# A helical minibinder against bacterial flavodoxin

The starting design was a 94-residue minibinder that laid its second and third helices across a patch of loops and helices on bacterial flavodoxin, a small electron carrier. The structures and binding effects described here were all computed, and none was measured.

Target sequence: MAKAIVIYGSTTGSTEELSGSVVEGLTEGGLEVTLKNVVDANVNELKDYEVIVLGSSTWEEGELQDDFIDFHDKMKDVSLTDKKSAVFGLGDSDGYPDTFCKAVDILEEKLKECGAKLIIEGLKIDGDIDDQASNKAKEWALKIAKSI

Starting binder sequence: MTQEEKKAKVKEIYDKHAPEILEQANKFIKKGEETGDDEELRKAGKYAQKQIKVIVQEAKKAFNDPEVMRFINKKVKKLYHRIMDKVREVRKKR

In silico complex, binder last:
């Protein structure tokens, strides 16, 4: 059974809620899933998983969620060659059209820098979390698991 | 307890904190405008994120209910955007 880790950075809990739907999809697809708030995660544990899924909302003028900043910086020291990866996040296209879900792009770039493969297009959820967003995240995650 | 009653109680948590958050964030913004120091403007955004996290955690301790949490999420995000609109206005003048 392939092992996956889902790491999220969440200020208001929306990204945390969305990460639960991601875990549901990966688990239904047959993966063994570990879920962590980024404050509880260590970059050195990433290499212990075959699948790495990162999630962050976009804050400020296009920045990572605050707790994710230090983790992202420390990722520069980790090799993820041959690891499969994916990224999800929330943004607000009405309030921040120029930087919509830029946190997803930032994390995808870092994963590629580490040598990981992005196996699916990043999930960018616009606006408030609702049941449709949760179902979309679960379906997205199921596709990840089926590709493993 | 009804969903309306739970929402009313978490709104009390919001109302307790929000005026002071806005006041303090505005102090950072004013200082940044007066000194031209962008770091003071960044403090306003960082302060706002930290304080809305406090509101959300208090609401979660009171009611760990998805509908209630989505309700408070909307309120605190609106507060954050209001602060950041002011930060952007000051940055455009610089």

The target's patch was strongly acidic, with Thr11, Thr12, Trp59 and Tyr96 offering uncharged surface. From helix 2, the binder's Arg42, Lys46, Lys53 and Lys60 formed salt bridges to target carboxylates, while Gln49, Ile52 and Val56 covered the target's Trp59 and Thr12. From helix 3, Arg70 paired with target Glu17 and Asp131, Asn73 and Val76 met target Thr12, Tyr80 lay against target Trp59, and Arg88 reached target Tyr96.

Each variant was made from the best design so far, called the parent, and compared with it.

## 1. Gly45 to Leu

Changing Gly45 to Leu in helix 2 left computed binding about the same. Glycine had only grazed the target's Glu60, whereas leucine rested against it. The binder's Arg42 gained a salt bridge to that glutamate as Gln49 lost its hydrogen bond to it, so gains and losses may have cancelled. The edit was not kept.

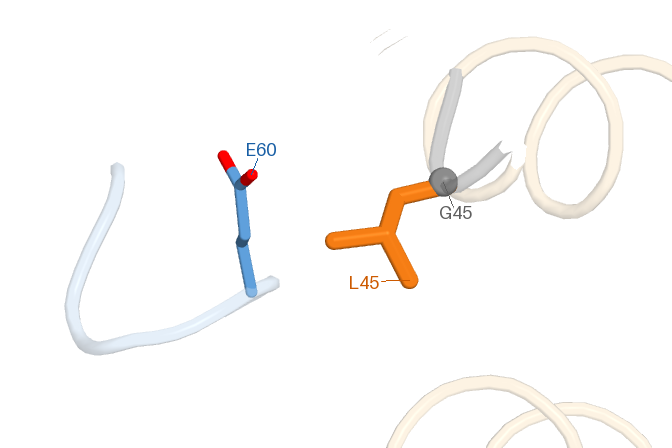
Binder Gly45 to Leu beside target Glu60, with the old side chain in gray, the new one in orange and target residues in blue. The close-ups each come from a single predicted structure, whose polar contacts are dashed; the text counts only contacts that most of the models share.

## 2. Gly45 to Ala

Gly45 to Ala was predicted to be neutral. The added methyl group met the target's Glu60 without disturbing other contacts. Alanine generally suits a helix better than glycine, but neither that nor the new contact made an evident difference, and glycine stayed.

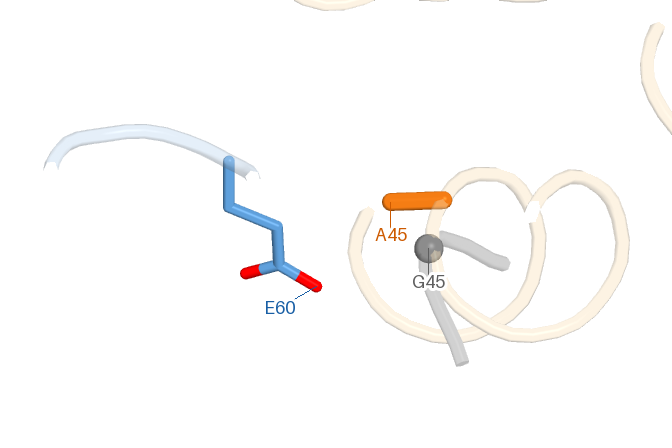
Binder Gly45 to Ala, shown with target Glu60.

## 3. Val56 to Ile

With Val56 to Ile, in helix 2, predicted binding hardly moved. Both branched side chains leaned on the target's Thr12, suggesting that valine already supplied the useful nonpolar surface. The parent was retained.

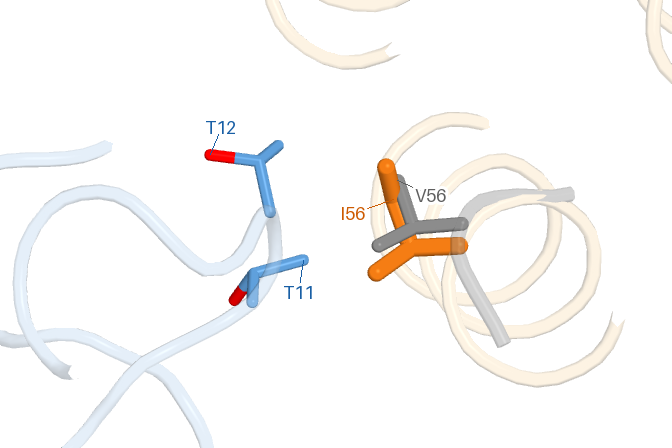
Binder Val56 to Ile near target Thr11 and Thr12.

## 4. Lys46 to Glu

The Lys46 to Glu variant was predicted to bind worse and was dropped. This helix 2 lysine had formed salt bridges with the target's Glu63 and Asp66. With glutamate, the complex could not be modelled reliably, so its contacts are unknown. Repulsion from those carboxylates is a plausible contributor, on top of the lost attraction.

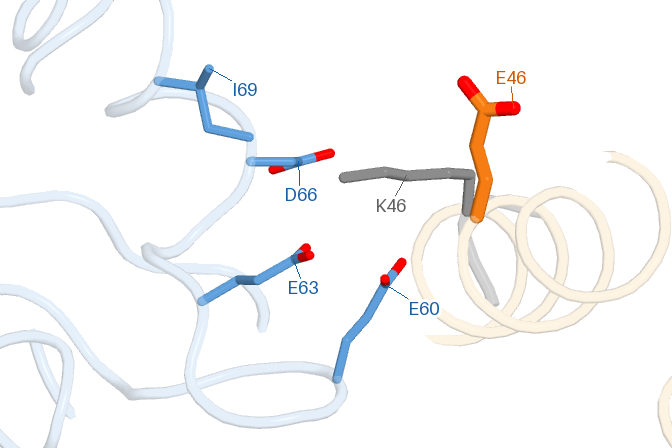
Binder Lys46 to Glu among target Glu60, Glu63 and Asp66.

## 5. Lys77 to Leu

Lys77 to Leu, in helix 3, was predicted to be harmless but no help. A hydrogen bond to the target's Ser14 gave way to nonpolar contact with its Thr12 and Trp59, and the binder's His81 lost a hydrogen bond to target Asp92. The exchange appeared to be even, and lysine remained.

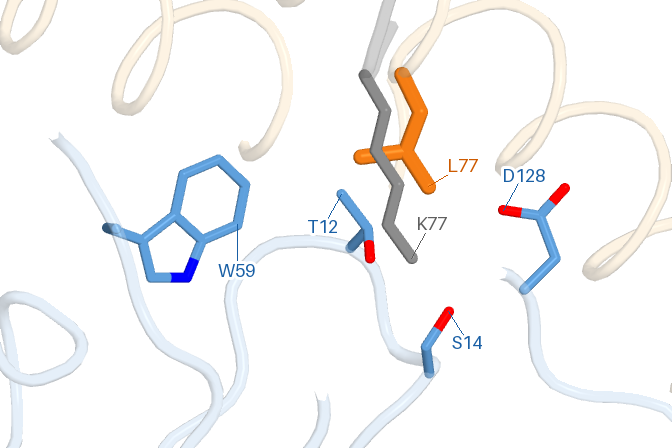
Binder Lys77 to Leu with target Thr12, Ser14 and Trp59.

## 6. Tyr80 to Arg

Computed binding held level for Tyr80 to Arg in helix 3. Tyrosine had lain against the target's Trp59 and hydrogen-bonded to its Glu60 backbone. Arginine, also flat at its tip, stayed against Trp59 and bonded instead to the target's Thr58 backbone and Tyr96. Several other binder contacts shifted without net benefit, and the edit was set aside.

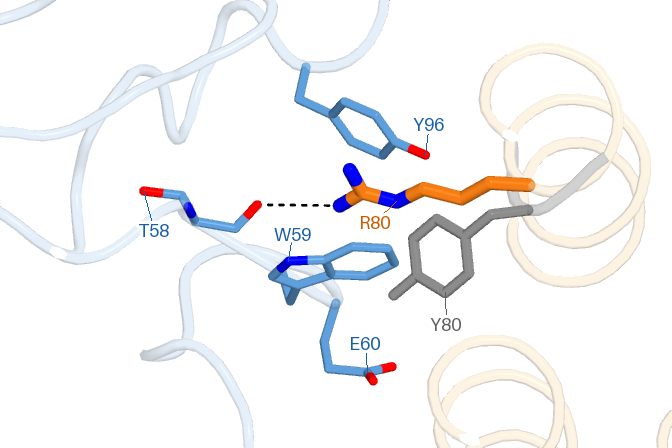
Binder Tyr80 to Arg amid target Thr58, Trp59, Glu60 and Tyr96.

## 7. Arg70 to His

Arg70 to His, also in helix 3, made little predicted difference. Arginine had paired with the target's Glu17 and Asp131, while the shorter histidine held only Glu17, through a hydrogen bond and close contact. Either these salt bridges were worth little, or new bonds from the binder's Gln49 to target Thr11 and the Asp66 backbone compensated. Arginine stayed.

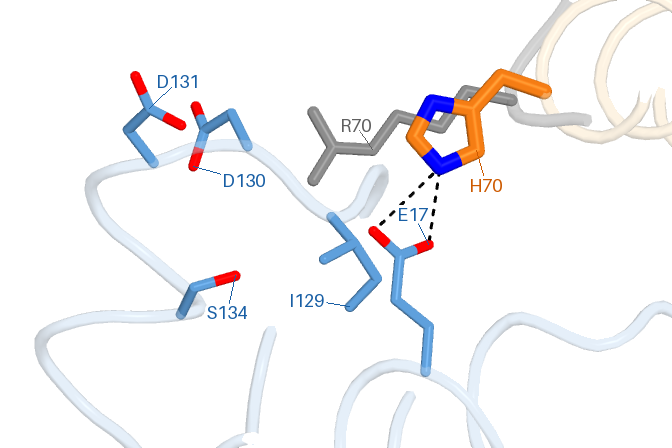
Binder Arg70 to His facing target Glu17, Asp130 and Asp131.

## 8. Asn73 to Ala

Asn73 to Ala sent computed binding up sharply, and this variant became the parent. In the middle of helix 3, asparagine had touched the target's Thr12 and hydrogen-bonded to its backbone. Alanine kept the touch without the bond, and elsewhere the binder only lost contacts, including the one between Lys77 and target Ser14.

The contacts alone therefore did not explain the gain. One inference is that a small side chain let the helix sit more comfortably against the target's Thr12 loop, with no amide to strip of water. Alanine is also the better helix former.

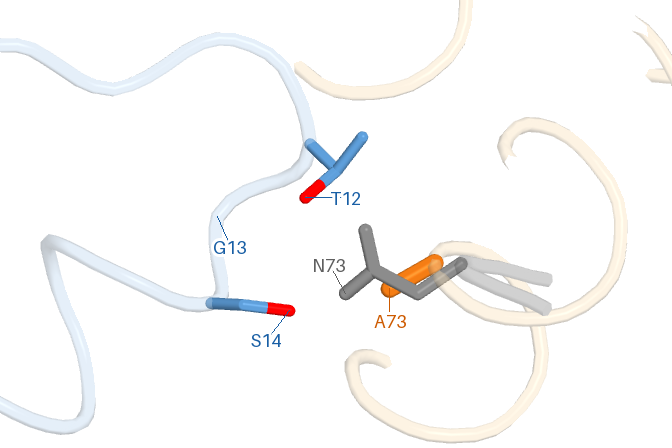
Binder Asn73 to Ala against target Thr12, Gly13 and Ser14.

## 9. Lys46 to Ile

On the new parent, Lys46 to Ile was computed to be unfavorable and was discarded. Isoleucine gave up the salt bridges to the target's Glu63 and Asp66 and merely brushed its Glu60. A new pairing of binder Lys53 with target Asp66 did not make up the difference. Since both a neutral and an acidic replacement had cost predicted binding, positive charge here probably mattered in these parents.

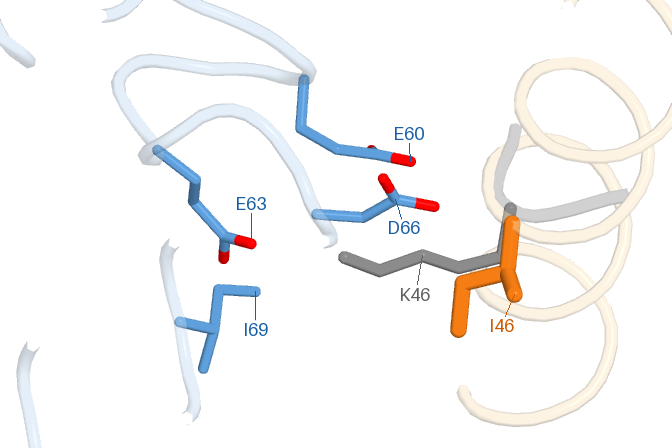
Binder Lys46 to Ile near target Glu60, Glu63 and Asp66.

## 10. Arg88 to Lys

Predicted binding was essentially unchanged by Arg88 to Lys, late in helix 3. In this parent, arginine hydrogen-bonded to the backbone of the target's Gly95. Lysine did the same and also lay along target Tyr96. Either long, basic side chain seemed adequate, and arginine was retained.

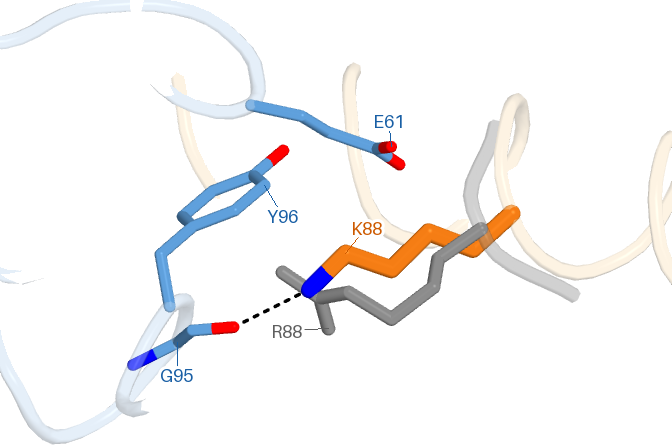
Binder Arg88 to Lys with target Glu61, Gly95 and Tyr96.

## 11. Arg91 to Leu

Arg91 to Leu, near the end of helix 3, was predicted to be harmless. Arginine had formed a salt bridge with the target's Glu61, and leucine found no lasting partner. An ion pair at the rim of an interface competes with water, which may be why this one was dispensable. With nothing gained, the parent stood.

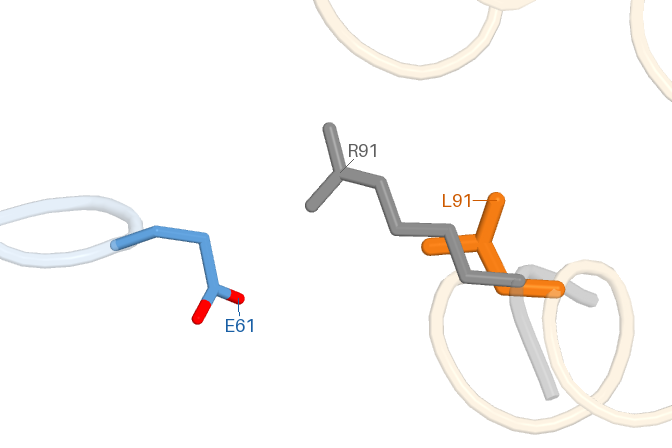
Binder Arg91 to Leu, shown with target Glu61.

## 12. Gln49 to Arg

The Gln49 to Arg variant was predicted to bind better and became the parent. From helix 2, glutamine had rested on the target's Trp59 and hydrogen-bonded to its Glu60. Arginine kept the tryptophan contact and formed salt bridges with both Glu60 and Asp66 on the target. Its long stem and charged tip seemed well matched to an aromatic ring flanked by acids.

Meanwhile, the binder's Lys46 lost its salt bridges, and Arg91 switched from target Glu61 to Glu60. Arg49 may have taken over the job of satisfying target Asp66.

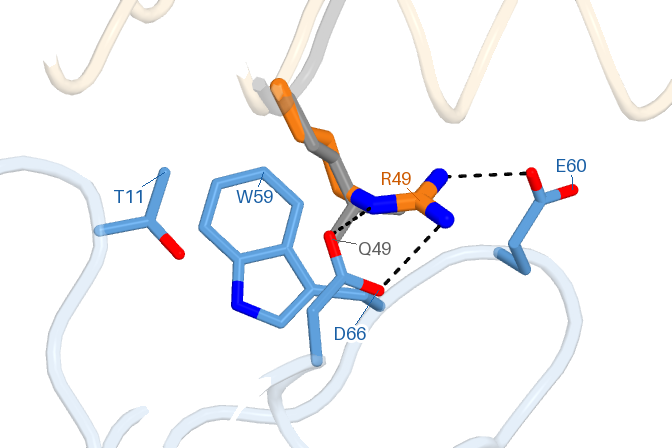
Binder Gln49 to Arg among target Trp59, Glu60 and Asp66.

## 13. Ala73 to Lys

With Ala73 to Lys, computed binding went down steeply, and alanine was kept. Lysine still touched the target's Thr12 and added a salt bridge to its Glu17, but the binder's Arg70 lost hold of Glu17 and Lys60 lost target Glu16. The long side chain probably crowded a close approach and displaced its neighbors. That reading fits the earlier advantage of alanine over asparagine.

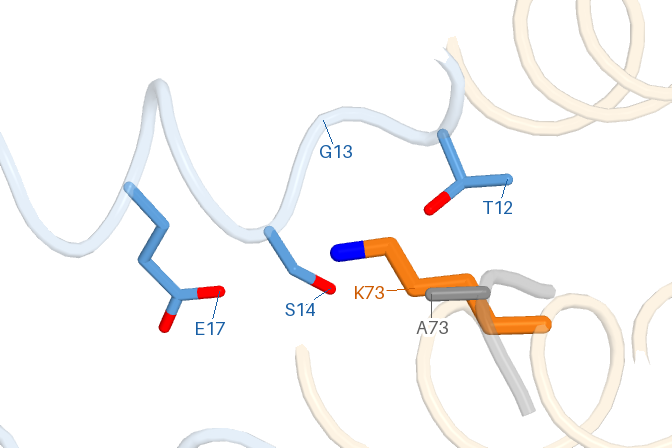
Binder Ala73 to Lys beside target Thr12, Gly13, Ser14 and Glu17.

## 14. Gly45 to Phe

Gly45 to Phe was computed to be neither favorable nor unfavorable. The ring settled against the target's Glu60, which glycine had scarcely reached. That glutamate gained contact with the binder's Tyr80 but lost some with Arg49, along with its salt bridge to Arg91. As with leucine and alanine, nonpolar bulk beside an acid brought no evident reward, so glycine remained.

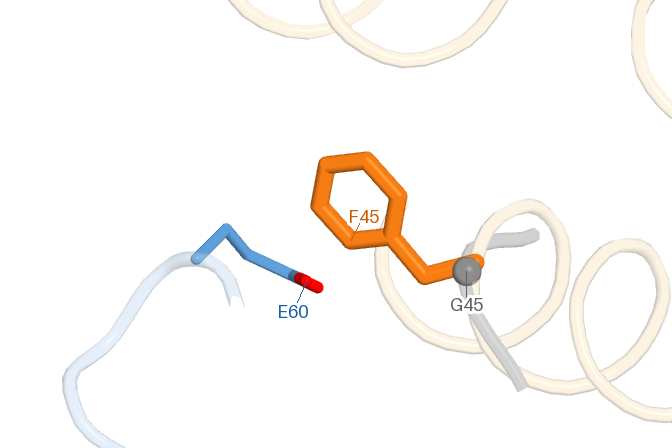
Binder Gly45 to Phe next to target Glu60.

## 15. Lys53 to Gln

For Lys53 to Gln, in helix 2, computed binding stayed about where it was. Lysine had lain against the target's Thr11 and formed a salt bridge with its Asp67. Glutamine kept both partners, now holding Asp67 by a hydrogen bond, and added a bond to the target's Ser10 backbone. Neutral polar contacts apparently could stand in for the charge, but the edit was not adopted.

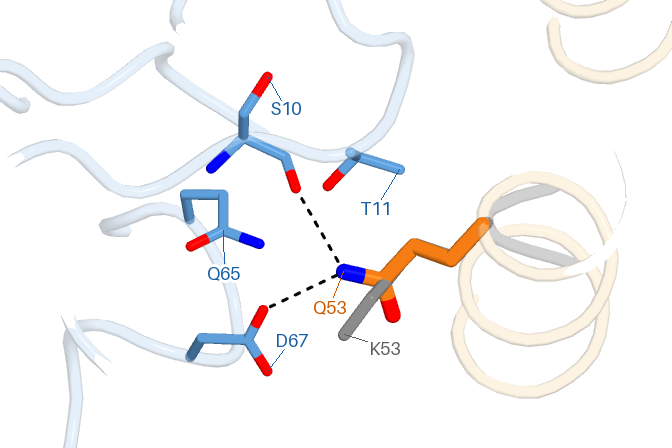
Binder Lys53 to Gln with target Ser10, Thr11 and Asp67.

## 16. Pro66 to Ala

Pro66 to Ala had no appreciable predicted effect. At the start of helix 3, both residues only skimmed the target's Glu17. Proline is well tolerated in the first turn of a helix, so there was probably little strain to relieve, and it stayed.

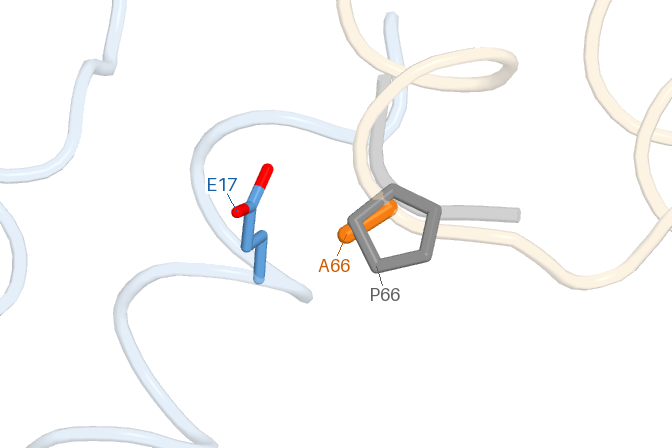
Binder Pro66 to Ala near target Glu17.

## 17. Met84 to Arg

Met84 to Arg, in helix 3, was predicted to be helpful, and the variant became the parent. Methionine had made only glancing contact with the target's Glu60 and Tyr96, whereas arginine lay firmly against Tyr96. The binder's Arg88 also regained its bond to the target's Gly95 backbone, while His81 and Arg91 let go of target Asp92 and Glu60, respectively.

Arg84 formed no salt bridge of its own. The benefit may have come from a cation sitting against an aromatic ring, helped by general attraction to the acidic surface.

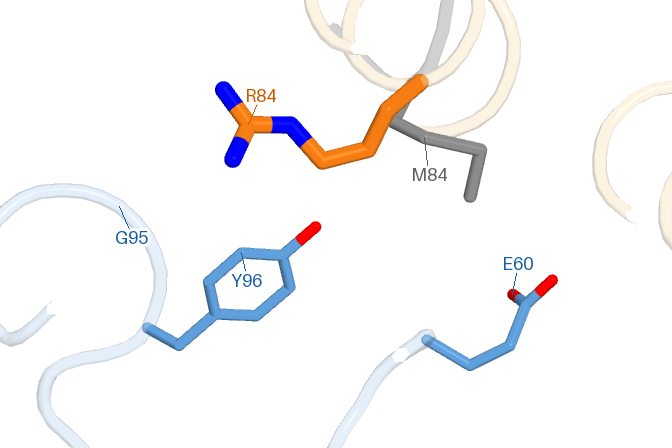
Binder Met84 to Arg with target Glu60, Gly95 and Tyr96.

## 18. Lys53 to Gln

Tried on the parent carrying Arg84, Lys53 to Gln again left predicted binding level. Glutamine once more replaced the salt bridge to the target's Asp67 with a hydrogen bond, bonded to its Ser10 backbone and stayed against its Thr11. The repeat supported the idea that this site accepted either polar side chain, and lysine was kept.

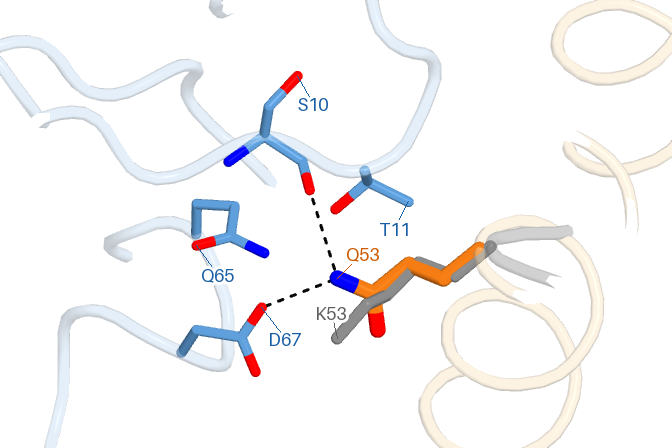
Binder Lys53 to Gln beside target Ser10, Thr11 and Asp67.

## The resulting design

The best design carried Asn73 to Ala, Gln49 to Arg and Met84 to Arg. It was predicted to bind far better than the starting design, and its interface was modelled with confidence.

Final binder sequence: MTQEEKKAKVKEIYDKHAPEILEQANKFIKKGEETGDDEELRKAGKYARKQIKVIVQEAKKAFNDPEVMRFIAKKVKKLYHRIRDKVREVRKKR

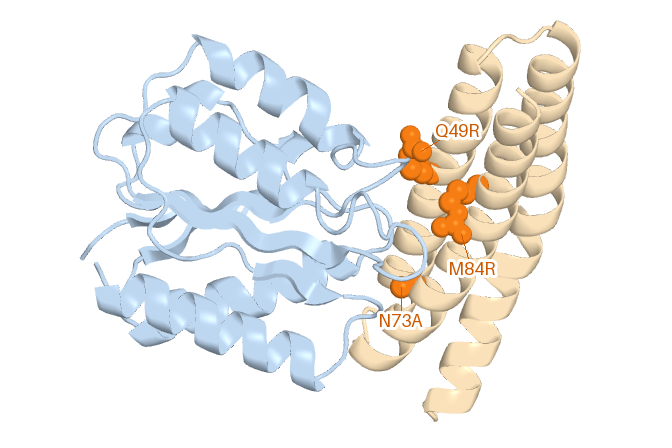
The whole final complex, with the target in pale blue, the binder in pale orange and the side chains that differ from the start as orange spheres.

## What this target wants from a binder

The predictions favored a close, nonpolar fit over the target's Thr12, provided by the binder's Ile52, Val56, Ala73 and Val76. Position 73 was the most sensitive, with small alanine far ahead of asparagine and lysine.

They also favored arginine beside the target's aromatic rings: binder Arg49 against Trp59, within reach of Glu60 and Asp66, and binder Arg84 against Tyr96. Around these, the binder's Arg42, Lys53, Lys60, Arg70, Lys77 and Arg88 paired with target acids. Individual contacts there were often negotiable, since binder positions 53, 70, 77 and 88 each accepted a substitute, as did Tyr80. Extra nonpolar bulk at 45 or 56 earned no predicted gain.

The predictions argued against a long side chain at binder position 73, even one offering a salt bridge, and against leaving the target's Glu63 and Asp66 short of a cationic partner. Acidic and nonpolar replacements for binder Lys46 were both computed to be unfavorable, though both were tried before Arg49 was present.